The target is a PilZ domain-containing protein from Desulfoluna.

Target sequence: MLDTILVKEDLQAFITCPSCHRVKEQDVSTFMGVECHVKIRCRCSCGHSFHVQLERRQFLRKDVSLPVVCKIEERGYRLSGTVTDLSQSGLRVRLVTSVPLEVGMRVDLSFHLDDRDHSLVEKFGTIRSISDLEVGMAFDSTQHYGKLGLYIEFH

Starting binder, a 72-residue minibinder: QFEFESEKLSEREKREIRRFSKRKEREFYEEAKRYAGGRASERRVRRVGMRFFYSYAQEHFKKKGIEFYPTQ

Here is the predicted structure of the unmutated complex.
Amino acid sequence: MLDTILVKEDLQAFITCPSCHRVKEQDVSTFMGVECHVKIRCRCSCGHSFHVQLERRQFLRKDVSLPVVCKIEERGYRLSGTVTDLSQSGLRVRLVTSVPLEVGMRVDLSFHLDDRDHSLVEKFGTIRSISDLEVGMAFDSTQHYGKLGLYIEFH
Amino acid sequence: QFEFESEKLSEREKREIRRFSKRKEREFYEEAKRYAGGRASERRVRRVGMRFFYSYAQEHFKKKGIEFYPTQ
């Protein structure tokens, strides 16, 4: 059975060797990619090798202000708004207009980053929260190998 | 660093997987370096590239029945 270790927001983790019981505070930022969990192999200075599962509660969120178009094919909606909060796991949008929305609706998202190339991002998301014009969405995939992932990591 | 496991890989297959993986690792590093455009430290660029590589490799090899995991 793998021990599960919660990763701190600064991407540090306390890893305990099961053999010698030494505890090491380890920078695990290299391992924590787009997913909230990863299985790694560790080698203690005592020579023991073991596996742990790293987990973190949430991705780093960035405050942004990026125009976005949200399409909801289920209802035929095409909505304009602003991305106000962006992470590898999702985003928050402030919509221009109030329309009937429900948690669980699938949204096609299209927006440009404010990087040098004004990179286009097109992603699918699912509505997770609604408060007036503020809509929180989770991306259907957290694997962002392109410009979105790079934007989040470097801006 | 990374390691991989599969029940029945020949030594040739292991060498090919290592070669492929090192190439992909380099590709992610170069893309991160290009995007940063000199505005981030070499350590940060390497860290970001490695993160993307690990995520890619875990998904890529999972589809092939190969458990891939990073090592310290």

Every structure and every outcome described here was computed by a predictive model; none was measured in the laboratory.

The first design combined three replacements in the binder: glutamate 31 to tyrosine, phenylalanine 52 to tyrosine and tyrosine 69 to glutamine. It was predicted to bind far worse than the starting sequence, which therefore remained the parent sequence. In the parent, the binder's Phe52, on the second helix, lay against the target's Tyr145, Gly149, Leu150 and Glu153, while Glu31 met Leu150 and Tyr69 covered Lys39 and His51. The variant gave no pose reliable enough to show its new contacts. One possible reason is that glutamine 69 lacks the aromatic ring that had covered Lys39 and His51, but the three changes cannot be separated.

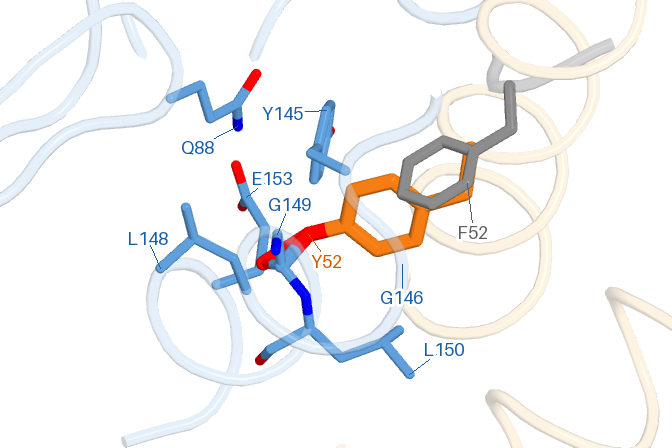
Replacement of the binder's phenylalanine 52 by tyrosine, with the old side chain in gray, the new one in orange and target residues, including Tyr145, Gly149, Leu150 and Glu153, in blue. Each close-up shows one of several predicted models, with close polar atoms joined by dashes; the text follows the consensus of the predictions, so the two can differ.

Next came phenylalanine 28 to leucine with glutamate 67 to proline. Predicted affinity decreased, and the parent sequence was kept. Phe28, on the first helix, had rested on the target's Tyr145, and Glu67, in the C-terminal loop, had formed a salt bridge with Lys39. The new pose was again too uncertain to read. Proline carries no charge to pair with Lys39, which may have contributed, though leucine 28 could equally be involved.

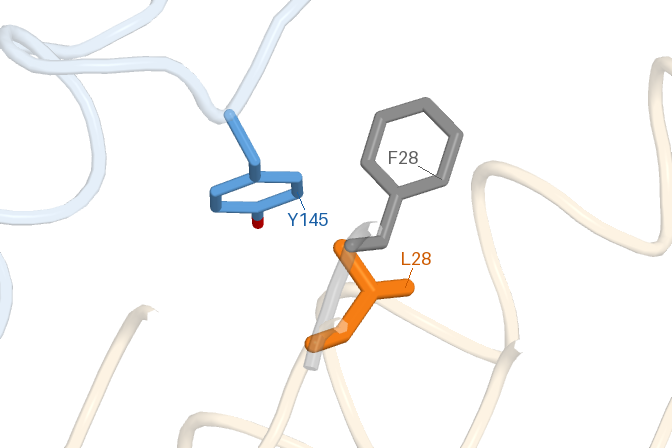
Replacement of the binder's phenylalanine 28 by leucine, near the target's Tyr145.

The following design changed two residues of the second helix, phenylalanine 52 to asparagine and tyrosine 56 to arginine. The modelled interaction became much weaker, so the parent sequence stood. Both original side chains had lain against the target's Tyr145, with Phe52 also reaching Gly149, Leu150 and Glu153. No trustworthy pose was available for the variant. A plausible inference is that two polar side chains were poor substitutes for two aromatic ones on this surface.

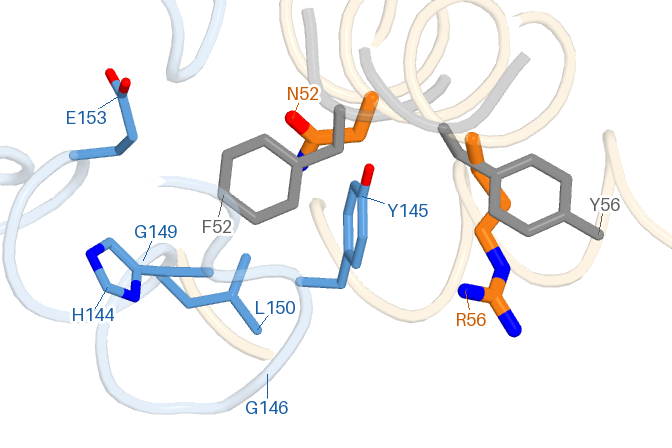
Replacements of the binder's phenylalanine 52 by asparagine and tyrosine 56 by arginine, laid onto the earlier pose, with the target's Tyr145, Gly149, Leu150 and Glu153 among the residues drawn.

Arginine 34 to glutamate, on the first helix, was then paired with lysine 63 to glutamate, on the second. This design was predicted to bind better and became the new parent sequence. Neither original residue had held a steady contact with the target. Afterward Glu34 only grazed the target's Arg116, and Glu63 still touched nothing. Glutamate's charge is at least opposite to that of Arg116, but so slight a contact hardly explains the result, and the two replacements were not tested apart.

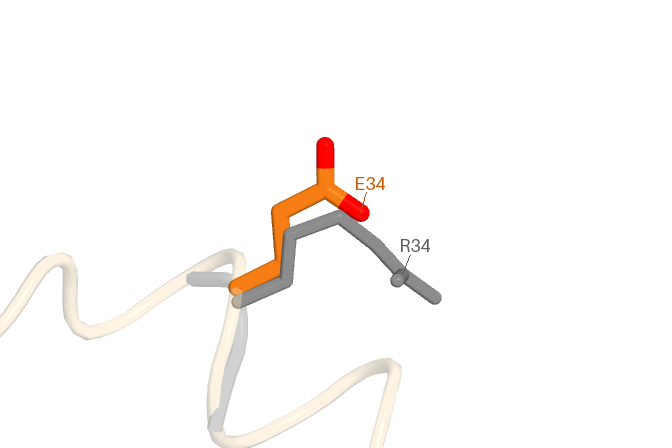
Replacement of the binder's arginine 34 by glutamate, with no target residue close enough to be drawn.

Glutamate 5 to aspartate, glutamine 58 to arginine and threonine 71 to isoleucine were tried together on this parent. The trio was predicted to bind worse and was not carried forward. Glu5, on the N-terminal strand, lost its salt bridge with the target's Arg41 when it became aspartate. Gln58 had bonded through its side chain to the backbone of Lys39; Arg58 instead formed a salt bridge with Glu35 and lay against Val38. Ile71 moved onto Arg43. The lost charge pairing at Arg41 may have outweighed the new one at Glu35, but the contacts do not settle it.

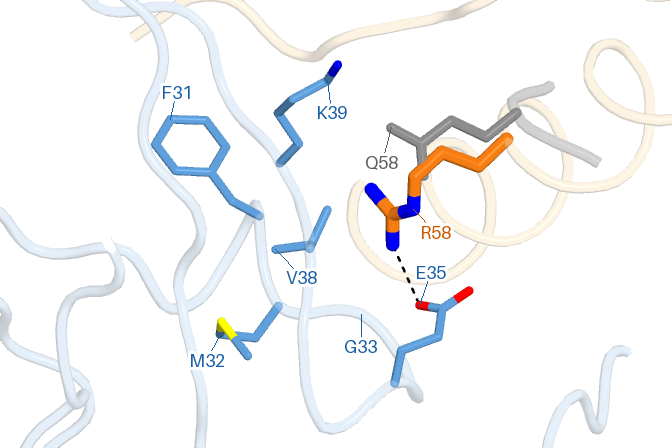
Replacement of the binder's glutamine 58 by arginine, near the target's Glu35, Val38 and Lys39.

On the first helix, phenylalanine 28 to valine was combined with alanine 36 to arginine. This was expected to reduce affinity severely, and the parent sequence was unchanged. Phe28 had rested on the target's Tyr145 and Ala36 on Phe154. The variant's contacts could not be read with confidence. Arginine is far bulkier than alanine and may not have fitted beside Phe154, although the loss of the ring at position 28 remains a second candidate.

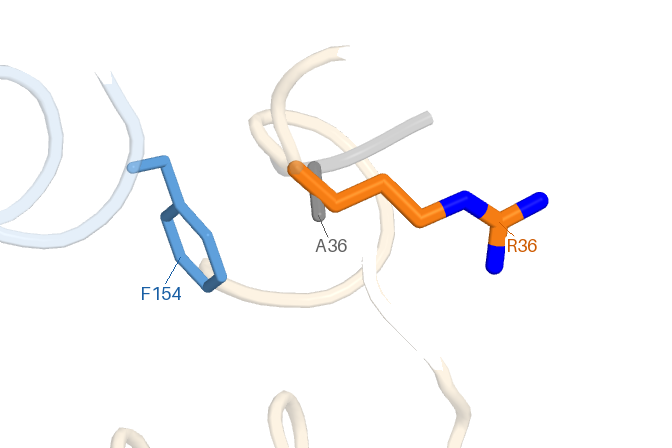
Replacement of the binder's alanine 36 by arginine, near the target's Phe154.

Glutamate 5 to aspartate returned, now with glutamate 7 to proline and phenylalanine 53 to alanine. Predicted affinity increased, and all three replacements were carried into the new parent sequence. This time Asp5 kept the salt bridge with the target's Arg41, as its matching negative charge allows. Pro7 came just within reach of Arg41, and position 53 faced no target residue before or after. Some neighboring contacts were lost, including Glu3's salt bridge with Arg41, so the contacts do not account for the gain.

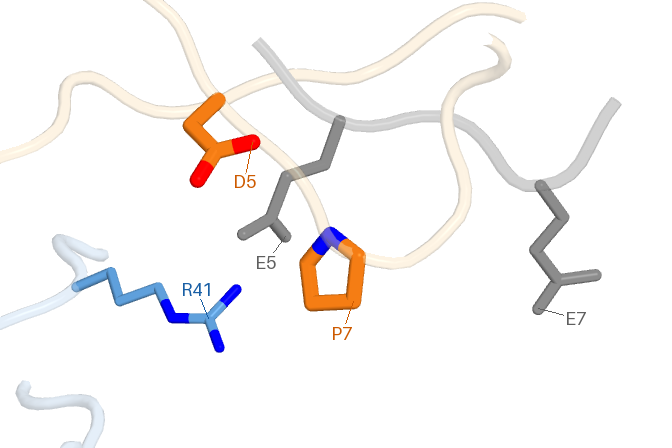
Replacements of the binder's glutamate 5 by aspartate and glutamate 7 by proline, with the old binder laid onto the new pose near the target's Arg41.

Arginine 51 to leucine, tyrosine 56 to phenylalanine and tyrosine 69 to glutamate made up the next design. It was predicted to bind far worse, leaving the parent sequence in place. Arg51, on the second helix, had formed a salt bridge with the target's Glu153; uncharged leucine could not, which is a likely part of the loss. Phe56 still lay against Tyr145, but the hydrogen bond from the binder's backbone there was gone. Glu69 no longer met Lys39.

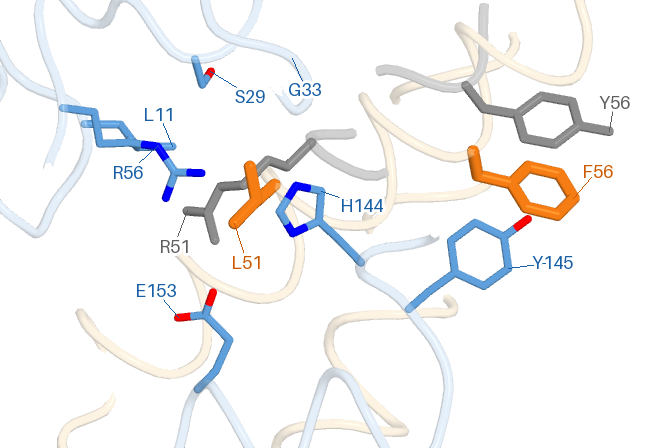
Replacements of the binder's arginine 51 by leucine and tyrosine 56 by phenylalanine, near the target's Gly33, Tyr145 and Glu153.

Two further changes on the second helix, arginine 47 to lysine and glutamate 59 to histidine, left predicted affinity essentially unchanged, and the parent sequence was retained. Lys47 formed a salt bridge with the target's Asp27, where Arg47 had only brushed Ser29. His59 stayed against Gln143, as Glu59 had. Keeping a positive charge at position 47 may help explain the tolerance.

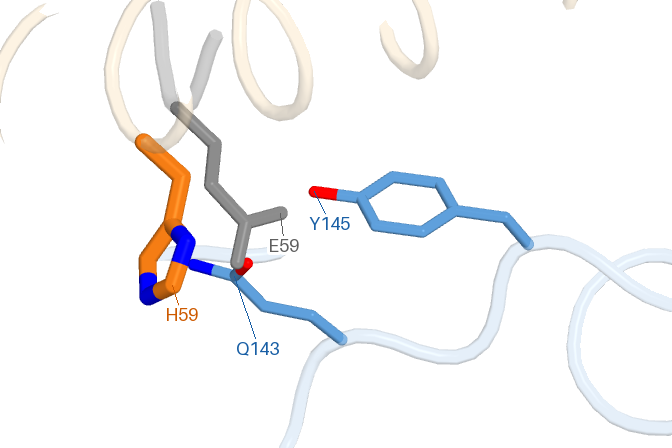
Replacement of the binder's glutamate 59 by histidine, near the target's Gln143 and Tyr145.

Tyrosine 35 to valine was joined by tyrosine 54 to glutamine. The modelled interaction got weaker, and neither replacement was kept. Tyr35, on the first helix, had hydrogen-bonded to the target's Asp115 and His155 and had also covered Lys147, Leu150, Tyr151 and Phe154. Val35 retained only Leu150 and Tyr151. Valine is smaller and has no hydroxyl, which probably accounts for much of this lost contact. Position 54 had offered little beforehand, and Gln54 offered nothing steady.

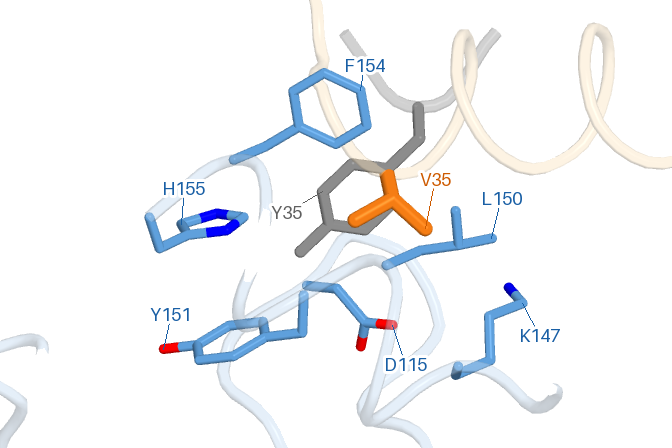
Replacement of the binder's tyrosine 35 by valine, near the target's Asp115, Leu150, Tyr151, Phe154 and His155.

Tyrosine 54 to histidine and glutamine 58 to arginine followed. The pair was predicted to bind better and became the parent sequence. His54 made only a glancing contact with the target's Thr30. Arg58 formed a salt bridge with Glu35 and lay against Val38, where Gln58 had lately held nothing steady. The N-terminal strand also settled more fully, with Gln1 pairing backbone to backbone with Ser45, Phe2 reaching Cys17 and Phe4 reaching Ile15. Opposite charges at Arg58 and Glu35 offer a reasonable explanation, though histidine 54 was not tested alone.

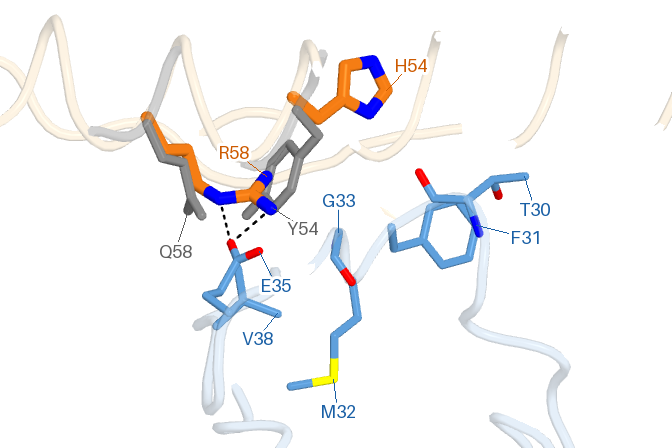
Replacements of the binder's tyrosine 54 by histidine and glutamine 58 by arginine, near the target's Thr30, Glu35 and Val38.

Glutamate 3 to alanine was then tested with phenylalanine 52 to lysine. Affinity was expected to fall sharply, and the parent sequence stayed. Phe52 had covered the target's Val34, Tyr145, Gly149, Leu150 and Glu153; Lys52 kept only Tyr145 and added a side-chain hydrogen bond to the backbone of His144. A charged, flexible chain seems a poor replacement for the ring. Position 3 also lost its backbone pairing with Arg43, so the blame may be shared.

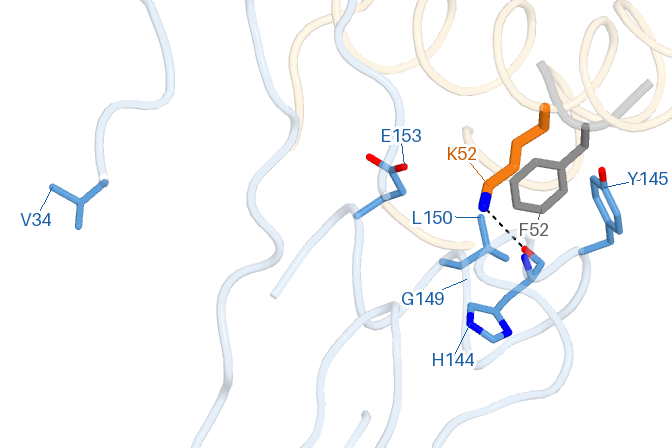
Replacement of the binder's phenylalanine 52 by lysine, near the target's Val34, His144, Tyr145, Gly149, Leu150 and Glu153.

The next design carried phenylalanine 52 to glutamine and serine 55 to glutamate. It too was predicted to bind far worse and was set aside. Gln52 made only glancing contacts around the target's Tyr145 and Leu150. Ser55 had hydrogen-bonded to Glu35 and to the backbone of Val34 while resting on Tyr145; Glu55 turned to Gln143 instead. Glutamate's negative charge is ill suited to a place beside Glu35, one likely contributor among the two changes.

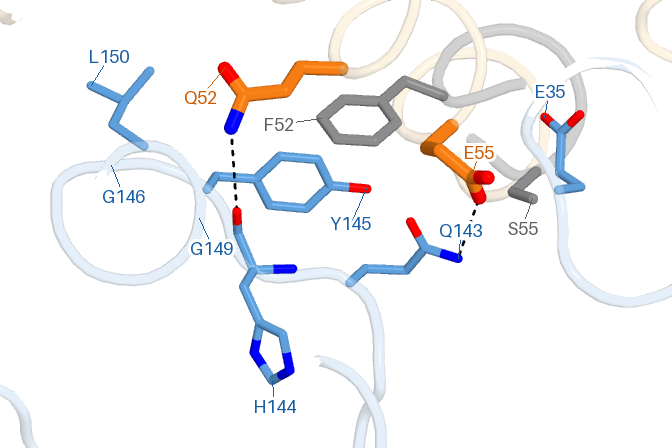
Replacements of the binder's phenylalanine 52 by glutamine and serine 55 by glutamate, near the target's Glu35, Gln143, Tyr145 and Leu150.

Serine 21 to alanine, arginine 47 to lysine and alanine 57 to valine produced no meaningful change in predicted affinity, so the parent sequence was not replaced. Positions 21 and 57 faced no target residue in either version. Lys47 gained a salt bridge with the target's Asp27 and a hydrogen bond to Ser29, but Phe2 lost its contacts with Ile15 and Cys17. These shifts may have offset one another.

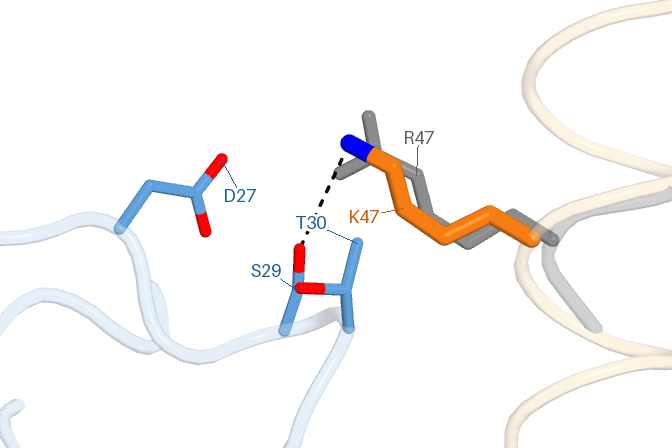
Replacement of the binder's arginine 47 by lysine, near the target's Asp27, Ser29 and Thr30.

Aspartate 5 to asparagine was paired with arginine 39 to serine. The design was predicted to bind worse, and the parent sequence held. Asn5 kept its backbone pairing with the target's Arg41 but lost the side-chain contact, perhaps because it no longer carried a charge to attract arginine. Ser39 removed a like charge near Arg116, which would not by itself suggest a loss.

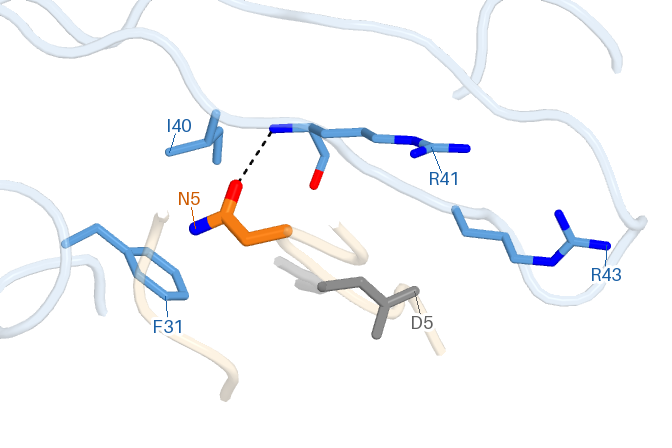
Replacement of the binder's aspartate 5 by asparagine, near the target's Arg41 and Arg43.

Phenylalanine 2 to glutamate came with tyrosine 69 to lysine. The pair was expected to reduce affinity and was not adopted. Phe2 had nestled among the target's Ile15, Cys17, Lys24, Arg43, Cys44 and Phe50. With glutamate there, the binder shifted, and position 2 met Phe31 and Arg41 instead. Tyr69 had hydrogen-bonded to Lys39 and covered Ile40 and His51; Lys69 held none of these, plausibly because two lysines repel.

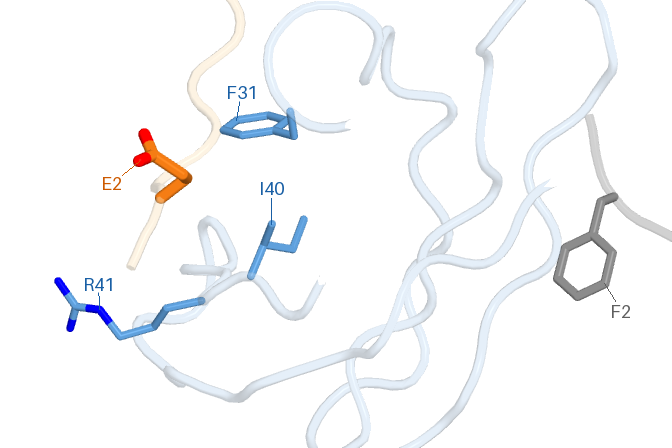
Replacement of the binder's phenylalanine 2 by glutamate, with the old binder laid onto the new pose near the target's Phe31, Ile40 and Arg41.

The best design overall was therefore the parent sequence carrying aspartate 5, proline 7, glutamate 34, alanine 53, histidine 54, arginine 58 and glutamate 63. It is predicted to bind far better than the starting sequence.

Final binder: QFEFDSPKLSEREKREIRRFSKRKEREFYEEAKEYAGGRASERRVRRVGMRFAHSYAREHFKEKGIEFYPTQ

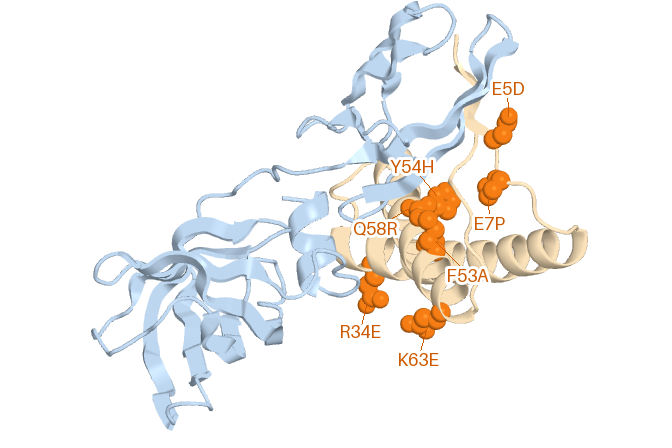
The whole final complex, with the target in pale blue, the binder in pale orange and the side chains that differ from the start shown as orange spheres.

Taken together, the predictions favor a binder that presents aromatic rings to this target and places charges opposite its own. Phenylalanine 52 is the most consistent anchor: tyrosine, asparagine, lysine and glutamine all fared far worse there, though always alongside other changes. Phenylalanine is also favored at positions 2 and 28, and tyrosine at 35, 56 and 69, with the same caution. Alanine 36 suits the space by the target's Phe154, where a bulky arginine looks risky. Arginine 51 answers Glu153, and arginine 58 answers Glu35, although arginine 58 appeared in one losing combination as well as a winning one. An acidic residue at position 5 suits Arg41; aspartate had a similarly mixed history, while neutral asparagine came with a loss. Serine 55 fits beside Glu35 better, it seems, than glutamate. Position 47 accepts arginine or lysine. The changes to avoid are polar or shortened side chains in place of the aromatic anchors, and like charges set against the target's Lys39 or Glu35.